# A nanobody against the helical face of a gp6-like connector protein

A lysine projects from one helix of the target, offering a binder both a charged tip and a long hydrocarbon stem to lie against. It belongs to a mostly helical site on the phage gp6-like head-tail connector protein from Ligilactobacillus equi. The binder was a 125-residue nanobody, numbered here sequentially along its chain rather than by an antibody scheme.

Target sequence: MLSSDFKFDEAVADVQKKISMFPAITDTLTKFDTDSLQFLSTEALKQAGMDGFNDDNVIMPAALLVAHYCALSADTSGNIQEQTADVLTQKFFDRNGSDNFLVEYKRLKKSISRGVIRFL

Starting nanobody: DVQLVESGGGLVQPGGSLRLSCAASGRTSSIIMSGWFRQAPGKAREFVVAIIKDKRIGDAVSLEGRFTISRDNAKNTVYLQINSLRPEDTAVYYCASADYAVFDSRMKESDFDYWGQGTLVTVSS

Structure prediction before any mutation:
């Protein structure tokens, strides 16, 4: 869970730095409008926080979610501005894909759940 | 490491044009993002424009206006074309780069890891 004073602007930059280290994803990112990438990165951080990641471990999961969305959009125009807010929200949180980014996201989410159940 | 060397600065007249160069050497294959900053006398250093792959990044004034960034990968060189020069463009111009990308129209100095020493552009009145 993200803290109430979480620094989204700094975290968005960190998310983008993380995913930009993969050249094929960077090529896809250059096709998106900058404001759309800021929006997607922010929403990925919010979703990862709701899924149980915290200020210290949210960056990699959020980067995987953005990469997943980019993979889903690779066969379309990549023009997110033309989509309604409702369509963009559904597409961003689509969990039905089987790409490697979503698989790794689910693996990370499962690993933090084991830590949350600790006693003593 | 990466080393950056700017060149092409000098004295120009108002309304003129100038092309600055930033030659990179060392571990240049890791560079993903390059950009230009400038520092006028007595002012803080400010972001001008950047390039990631073939995508130019900057605010609408910089991109639509007088500043154009470009890249020649074969020469490991980034350029800044400055047109319609004005006295307020007088500054030291710095080249910067990073091994990652940040897609933000107003980048910060902290977004870049490698810096040149700067080249002076003076626009006489």
């Amino acid at each position: 869970m993200l803290s109430s004073d979480f620094k989204f602007d700094e975290a968005v930059a960190d998310v983008q730095k993380k995913i930009s280290m993969f050249p094929a994803i960077t090529d896809t990112l250059t096709k998106f409008d900058t404001d759309s990438l800021q929006f997607l990165s922010t929403e990925a951080l919010k979703q990862a926080g709701m899924d149980g990641f915290n200020d210290d471990n949210v960056i990699m999961p959020a980067a995987l979610l953005v990469a997943h969305y980019c993979a889903l959009s690779a066969d379309t125009s990549g023009n997110i501005q033309e989509q309604t807010a409702d369509v963009l929200t559904q597409k961003f949180f689509d969990r039905n894909g089987s790409d490697n980014f979503l698989v790794e996201y689910k693996r990370l989410k499962k690993s933090i759940s084991r830590g949350v159940i600790r006693f003593l | 490491d990466v080393q950056l060397v700017e060149s092409g600065g000098g004295l120009v007249q108002p309304g003129g044009s100038l092309r600055l160069s930033c030659a990179a050497s060392g571990r240049t294959s890791s560079i993903i993002m390059s950009g230009w900053f400038r520092q006028a006398p007595g002012k803080a250093r400010e972001f001008v424009v950047a390039i990631i792959k073939d995508k130019r990044i900057g605010d609408a004034v910089s991109l639509e206006g007088r500043f154009t960034i470009s890249r020649d990968n074969a020469k490991n060189t980034v350029y800044l074309q400055i047109n319609s020069l004005r006295p307020e463009d007088t500054a030291v111009y710095y080249c910067a780069s990073a091994d990652y990308a940040v897609f933000d129209s107003r980048m910060k100095e902290s977004d870049f890891d490698y810096w040149g020493q700067g080249t002076l552009v003076t626009v006489s009145s």

Nothing was measured: the structures were computed, and each effect on binding reflects a prediction model's judgment of the interface.

That lysine is K17, and at the start Y100 and V102 of the nanobody's CDR3 lay against it. The backbone of binder A101 hydrogen-bonded to target S20. Binder F103 nestled among target Q16, L29, T30 and L37, its backbone bonding to Q16 and Q38. From CDR2, K53 formed a salt bridge with target D27 and leaned on T26 and T30, while K55 also rested on T30.

## CDR3 and CDR1 around target K17 and S20

The first mutant, Y100->F + A101->G, was predicted to bind far worse than the starting design. It could not be placed reliably on the target, so its contacts are unknown. Phenylalanine kept the ring that had lain against target K17 but lacked the hydroxyl. Glycine may have loosened the backbone that bonded to target S20.

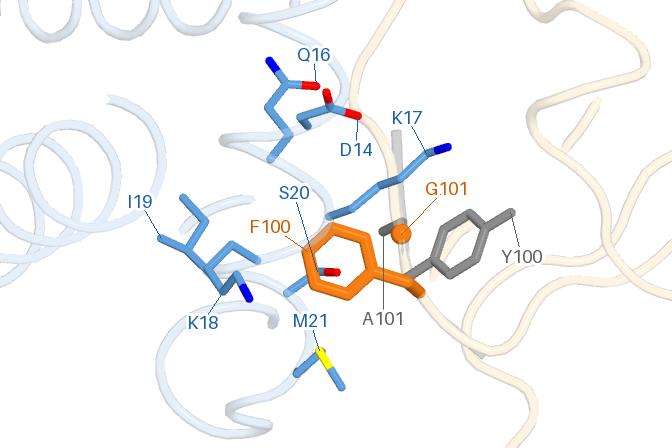
Y100->F + A101->G overlaid on the earlier pose near target K17 and S20, with old side chains gray, new ones orange and target residues blue. The close-ups each come from a single predicted structure, whose polar contacts are dashed; the discussion ignores those that don't recur across predictions.

With Y100->F + F103->Y, predicted affinity was much lower, and no dependable pose emerged. One ring lost a hydroxyl and the other gained one. Burying a polar group beside target L29 and L37 could be costly, though the pairing left the cause open.

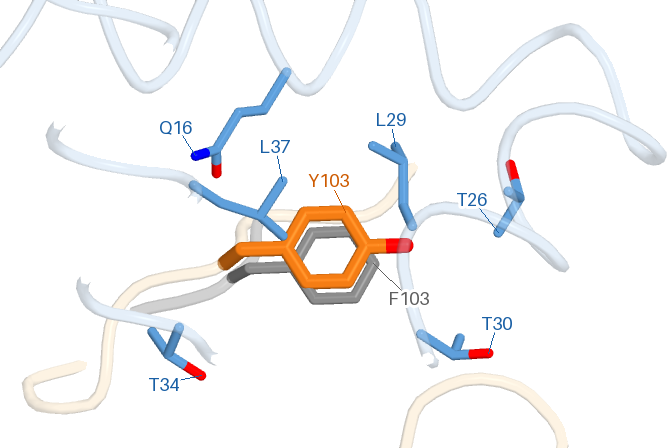
F103->Y overlaid on the earlier pose among target Q16, L29, T30 and L37.

I32->T + D111->P was predicted to destabilize the complex severely, leaving its arrangement uncertain. I32 in CDR1 had only grazed target S20 and T26, and D111 in CDR3 had grazed K17. Such faint contacts hardly explain the loss, although proline may have distorted CDR3.

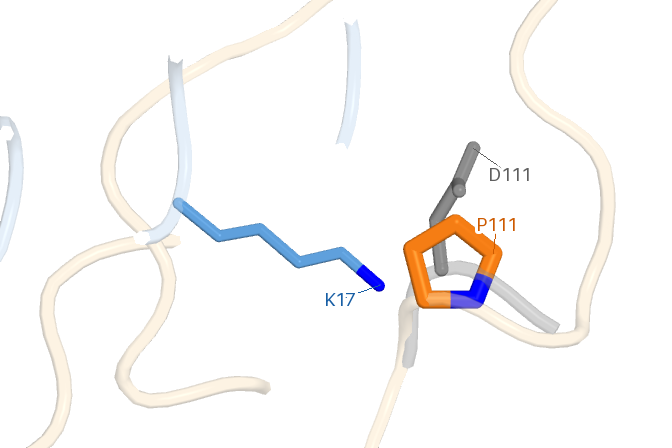
D111->P overlaid on the earlier pose beside target K17.

Predicted binding was sharply reduced for Y100->V + A101->L, which found no settled position. Valine offered target K17 much less surface than an aromatic ring, and leucine may have crowded the backbone's approach to target S20.

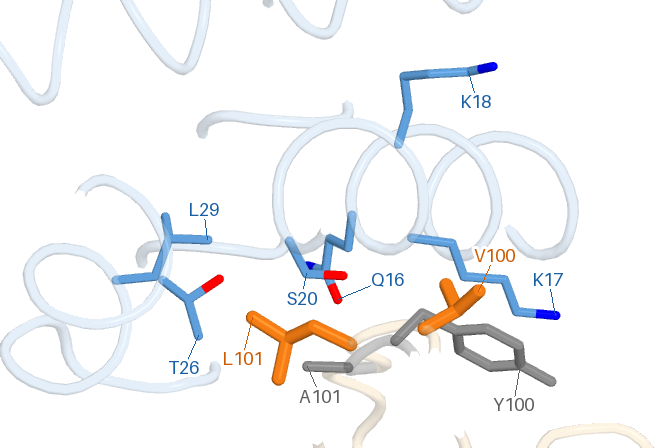
Y100->V + A101->L overlaid on the earlier pose near target K17, S20 and T26.

Y100->W + D111->E was expected to reduce affinity greatly. Both original residues had been beside target K17, and the replacements preserved aromatic character and negative charge in larger side chains. The model still found no convincing complex, suggesting that shape mattered as well as chemical class.

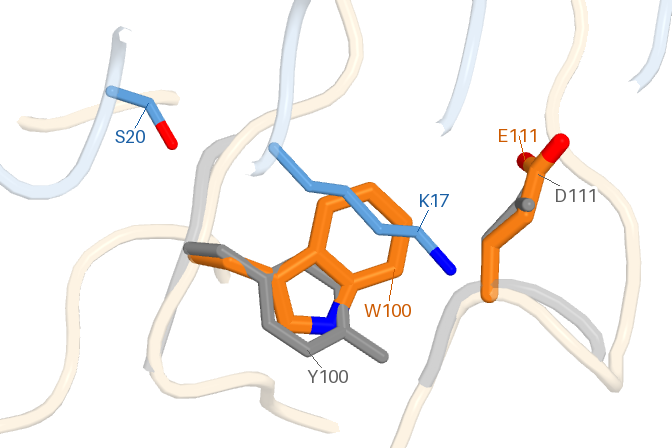
Y100->W + D111->E overlaid on the earlier pose by target K17 and S20.

The mutant I32->T + Y100->F was also predicted to bind far worse, with no trustworthy pose. It made the residue near target S20 smaller and more polar, and again removed the hydroxyl from the ring on K17. Y100->F had now fared badly with three different partners, which cast suspicion on it without isolating it.

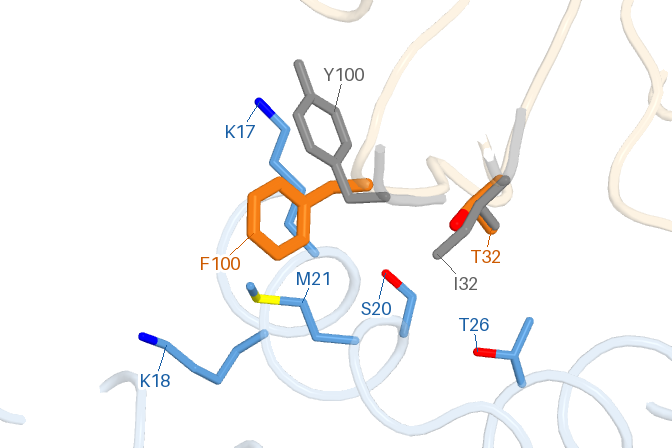
I32->T + Y100->F overlaid on the earlier pose near target K17, S20 and T26.

For S110->F + D111->Y, predicted affinity fell steeply. Two small polar residues that had skimmed target K17 became adjacent aromatics. The pair may have disturbed the loop, but there was no reliable structure to show it. The starting nanobody remained the best design so far.

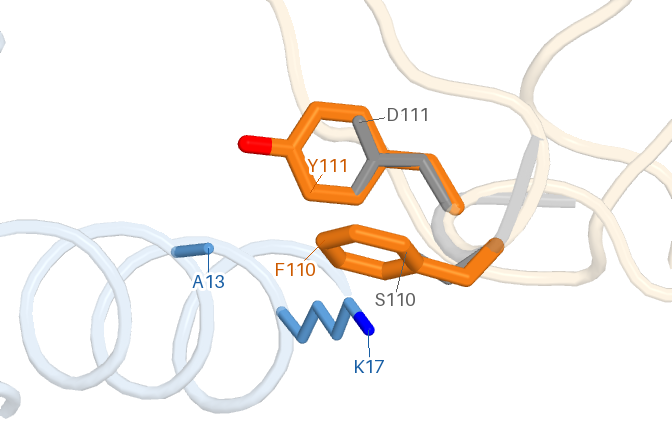
S110->F + D111->Y overlaid on the earlier pose by target A13 and K17.

## The flanks of the site and target T34

I32->K + I57->Y was predicted to bind better than the starting design. Where I32 had only brushed the target, K32 hydrogen-bonded to the backbone of S20, a job suited to lysine's reach and terminal amine. In CDR2, Y57 turned a glancing contact with target T34 into close packing, plausibly through its broader ring. Binder I52 also settled against target T30, K53 against D27, and F103 traded T30 for T26. Both changes were carried forward, with the credit undivided.

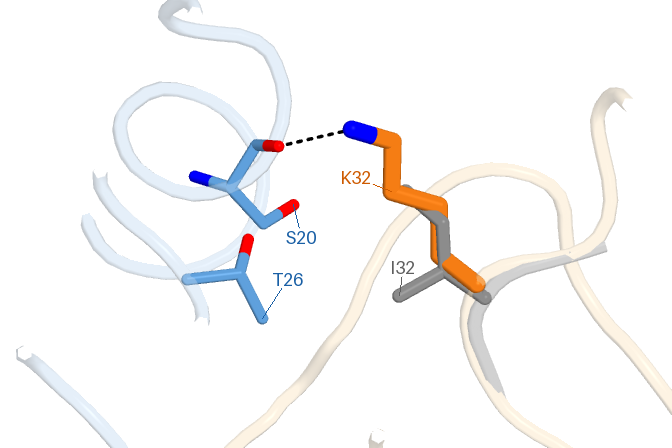
I32->K beside target S20 and T26.

Against this new best design so far, Y57->I + F103->Y had much lower predicted affinity and an unresolved binding mode. It removed the ring on target T34 and put a hydroxyl into the largely nonpolar patch around L29 and L37. Since the starting design had docked with I57, F103->Y seemed the likelier cause.

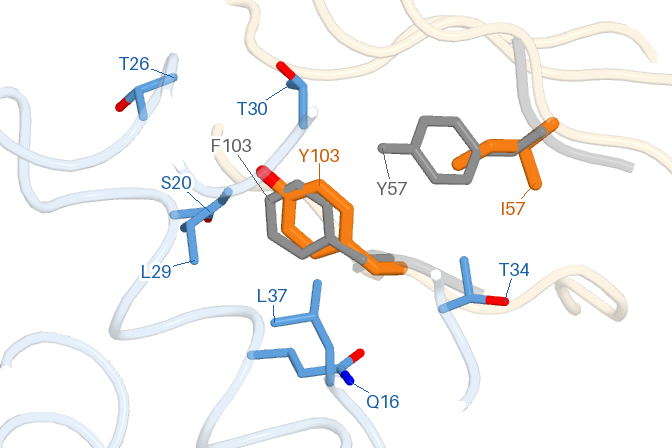
Y57->I + F103->Y with target L29, T30, T34 and L37.

Predicted binding was improved by D104->S + S105->D, which moved an acid one step along CDR3. D104 had been at the fringe of target T34 and Q38, and S104 stayed only loosely near T34. D105, however, hydrogen-bonded to T34, which S105 had merely brushed. The carboxylate was probably better placed there to meet the threonine. Binder F103 also regained target T30, and this mutant became the best design so far.

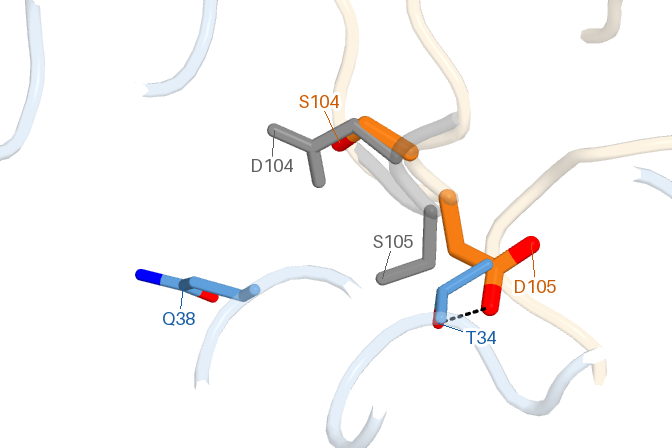
D104->S + S105->D near target T34 and Q38.

## The central patch and its rim, from target A13 to L37

Y100->D + F103->P was predicted to destabilize the complex greatly, and it yielded no credible pose. Aspartate might in principle pair with target K17, but it could not cover the stem as a ring did. Proline lacked both phenylalanine's reach toward target L29 and L37 and a backbone NH, possibly compromising the bond to Q16.

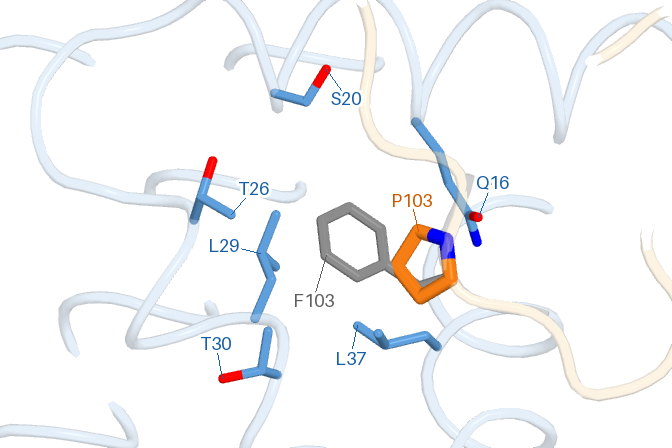
F103->P overlaid on the earlier pose among target Q16, T26, L29 and L37.

K53->G + D111->W was expected to enhance affinity. Glycine gave up the salt bridge to target D27 and the packing against T26 and D27, keeping no lasting contact. Where D111 had only skirted target A13 and K17, W111 lay against A13, and binder V102 reached A13 too, while F103 drew away from target S20. Covering alanine's small nonpolar surface with an indole may have outweighed an exposed salt bridge, though neither change was tested alone. Both entered the best design so far.

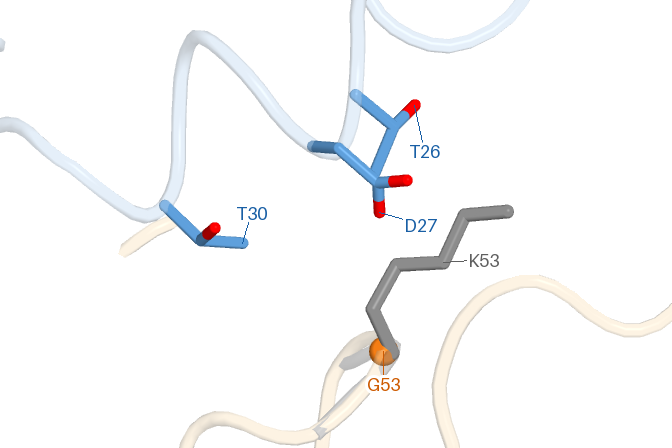
K53->G beside target T26, D27 and T30.

Predicted affinity was lower for A101->V + S104->N. V101 kept alanine's backbone bonds to target K17 and S20 and added contact with T26, while N104 stayed peripheral, near T34 and Q38. Binder K55 gained a bond to the backbone of target F32. However, K32 lost its bond to target S20, I52 left T30 and F103 left T26. The larger valine may have nudged the nanobody out of its earlier fit.

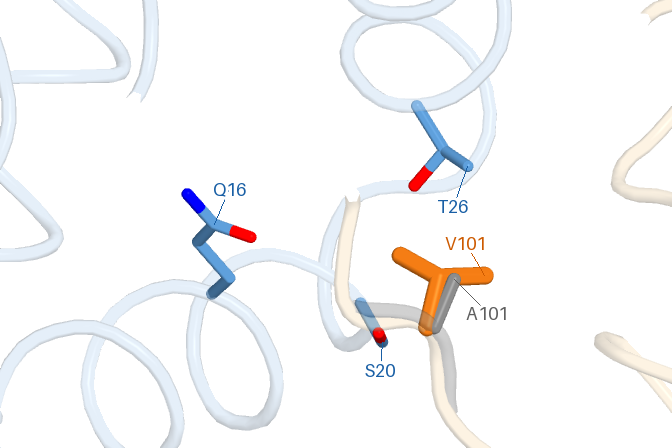
A101->V among target Q16, S20 and T26.

I52->T + F103->W was predicted to bind far worse. T52 scarcely reached target T30, which isoleucine had rested against. W103 retained Q16, L29 and L37 and picked up S20, but lost T26 and T30. Binder K55 also left T30, K32 exchanged its bond to S20 for simple packing, and A101 lost its backbone bond to K17. These scattered losses suggested a shifted interface, perhaps because the indole was too large.

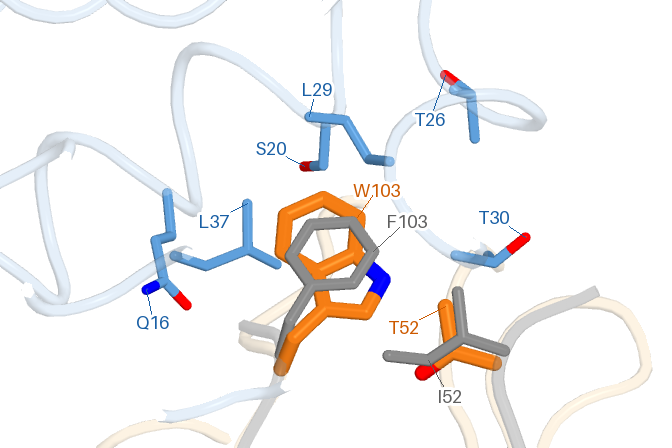
I52->T + F103->W with target Q16, T26, L29, T30 and L37.

With Y100->I + S104->W, predicted binding was greatly reduced and the pose could not be established. Y100 had by then spanned target K17 and M21, a surface that branched isoleucine probably covered poorly. Tryptophan also added considerable bulk where serine had sat lightly beside target T34.

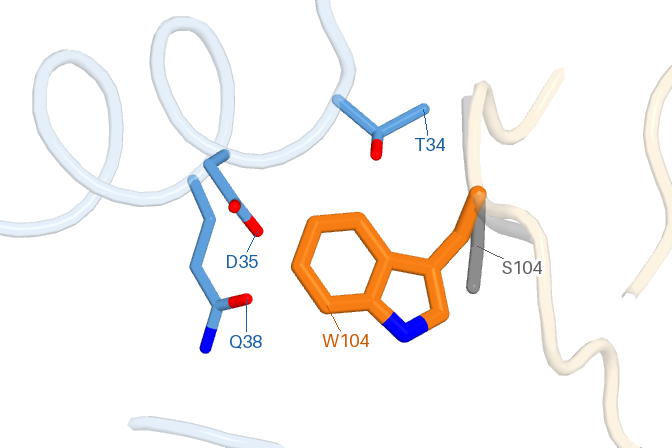
S104->W overlaid on the earlier pose near target T34, D35 and Q38.

## The whole interface

The best design overall carried I32->K + K53->G + I57->Y + D104->S + S105->D + D111->W. It was predicted to bind far better than the start, with a confidently modelled interface.

Final nanobody: DVQLVESGGGLVQPGGSLRLSCAASGRTSSIKMSGWFRQAPGKAREFVVAIIGDKRYGDAVSLEGRFTISRDNAKNTVYLQINSLRPEDTAVYYCASADYAVFSDRMKESWFDYWGQGTLVTVSS

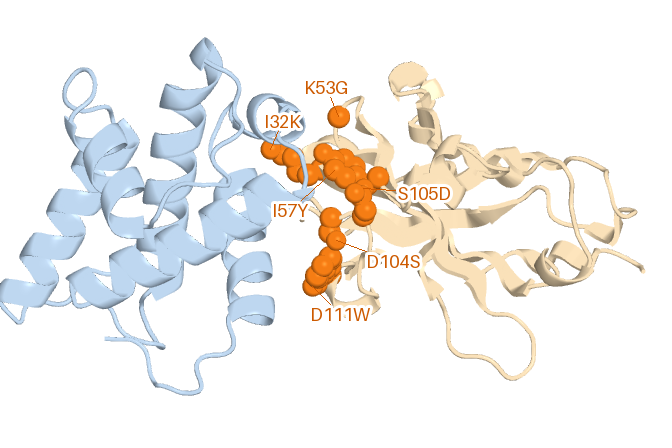
The final complex, with the target pale blue, the binder pale orange and side chains that differ from the start as orange spheres.

The predictions favored a preserved CDR3 core: Y100 across target K17 and M21, a small A101 with its backbone bonded to K17 and S20, nonpolar V102 against A13 and K17, and F103 among Q16, T26, L29, T30 and L37. Every mutant that replaced Y100 or F103, even with another aromatic, was predicted to bind far worse, although each also carried a second change.

Around that core, they favored a long hydrogen-bond donor at binder position 32 for the backbone of target S20, an aromatic at 57 and an acceptor at 105 for T34, and tryptophan at 111 over A13. Binder I52 and K55 covered target T30, while the salt bridge to D27 appeared dispensable. On this paired evidence, the predictions argue against resizing 101, enlarging 104, shortening 52 or placing proline in the contacting stretch of CDR3.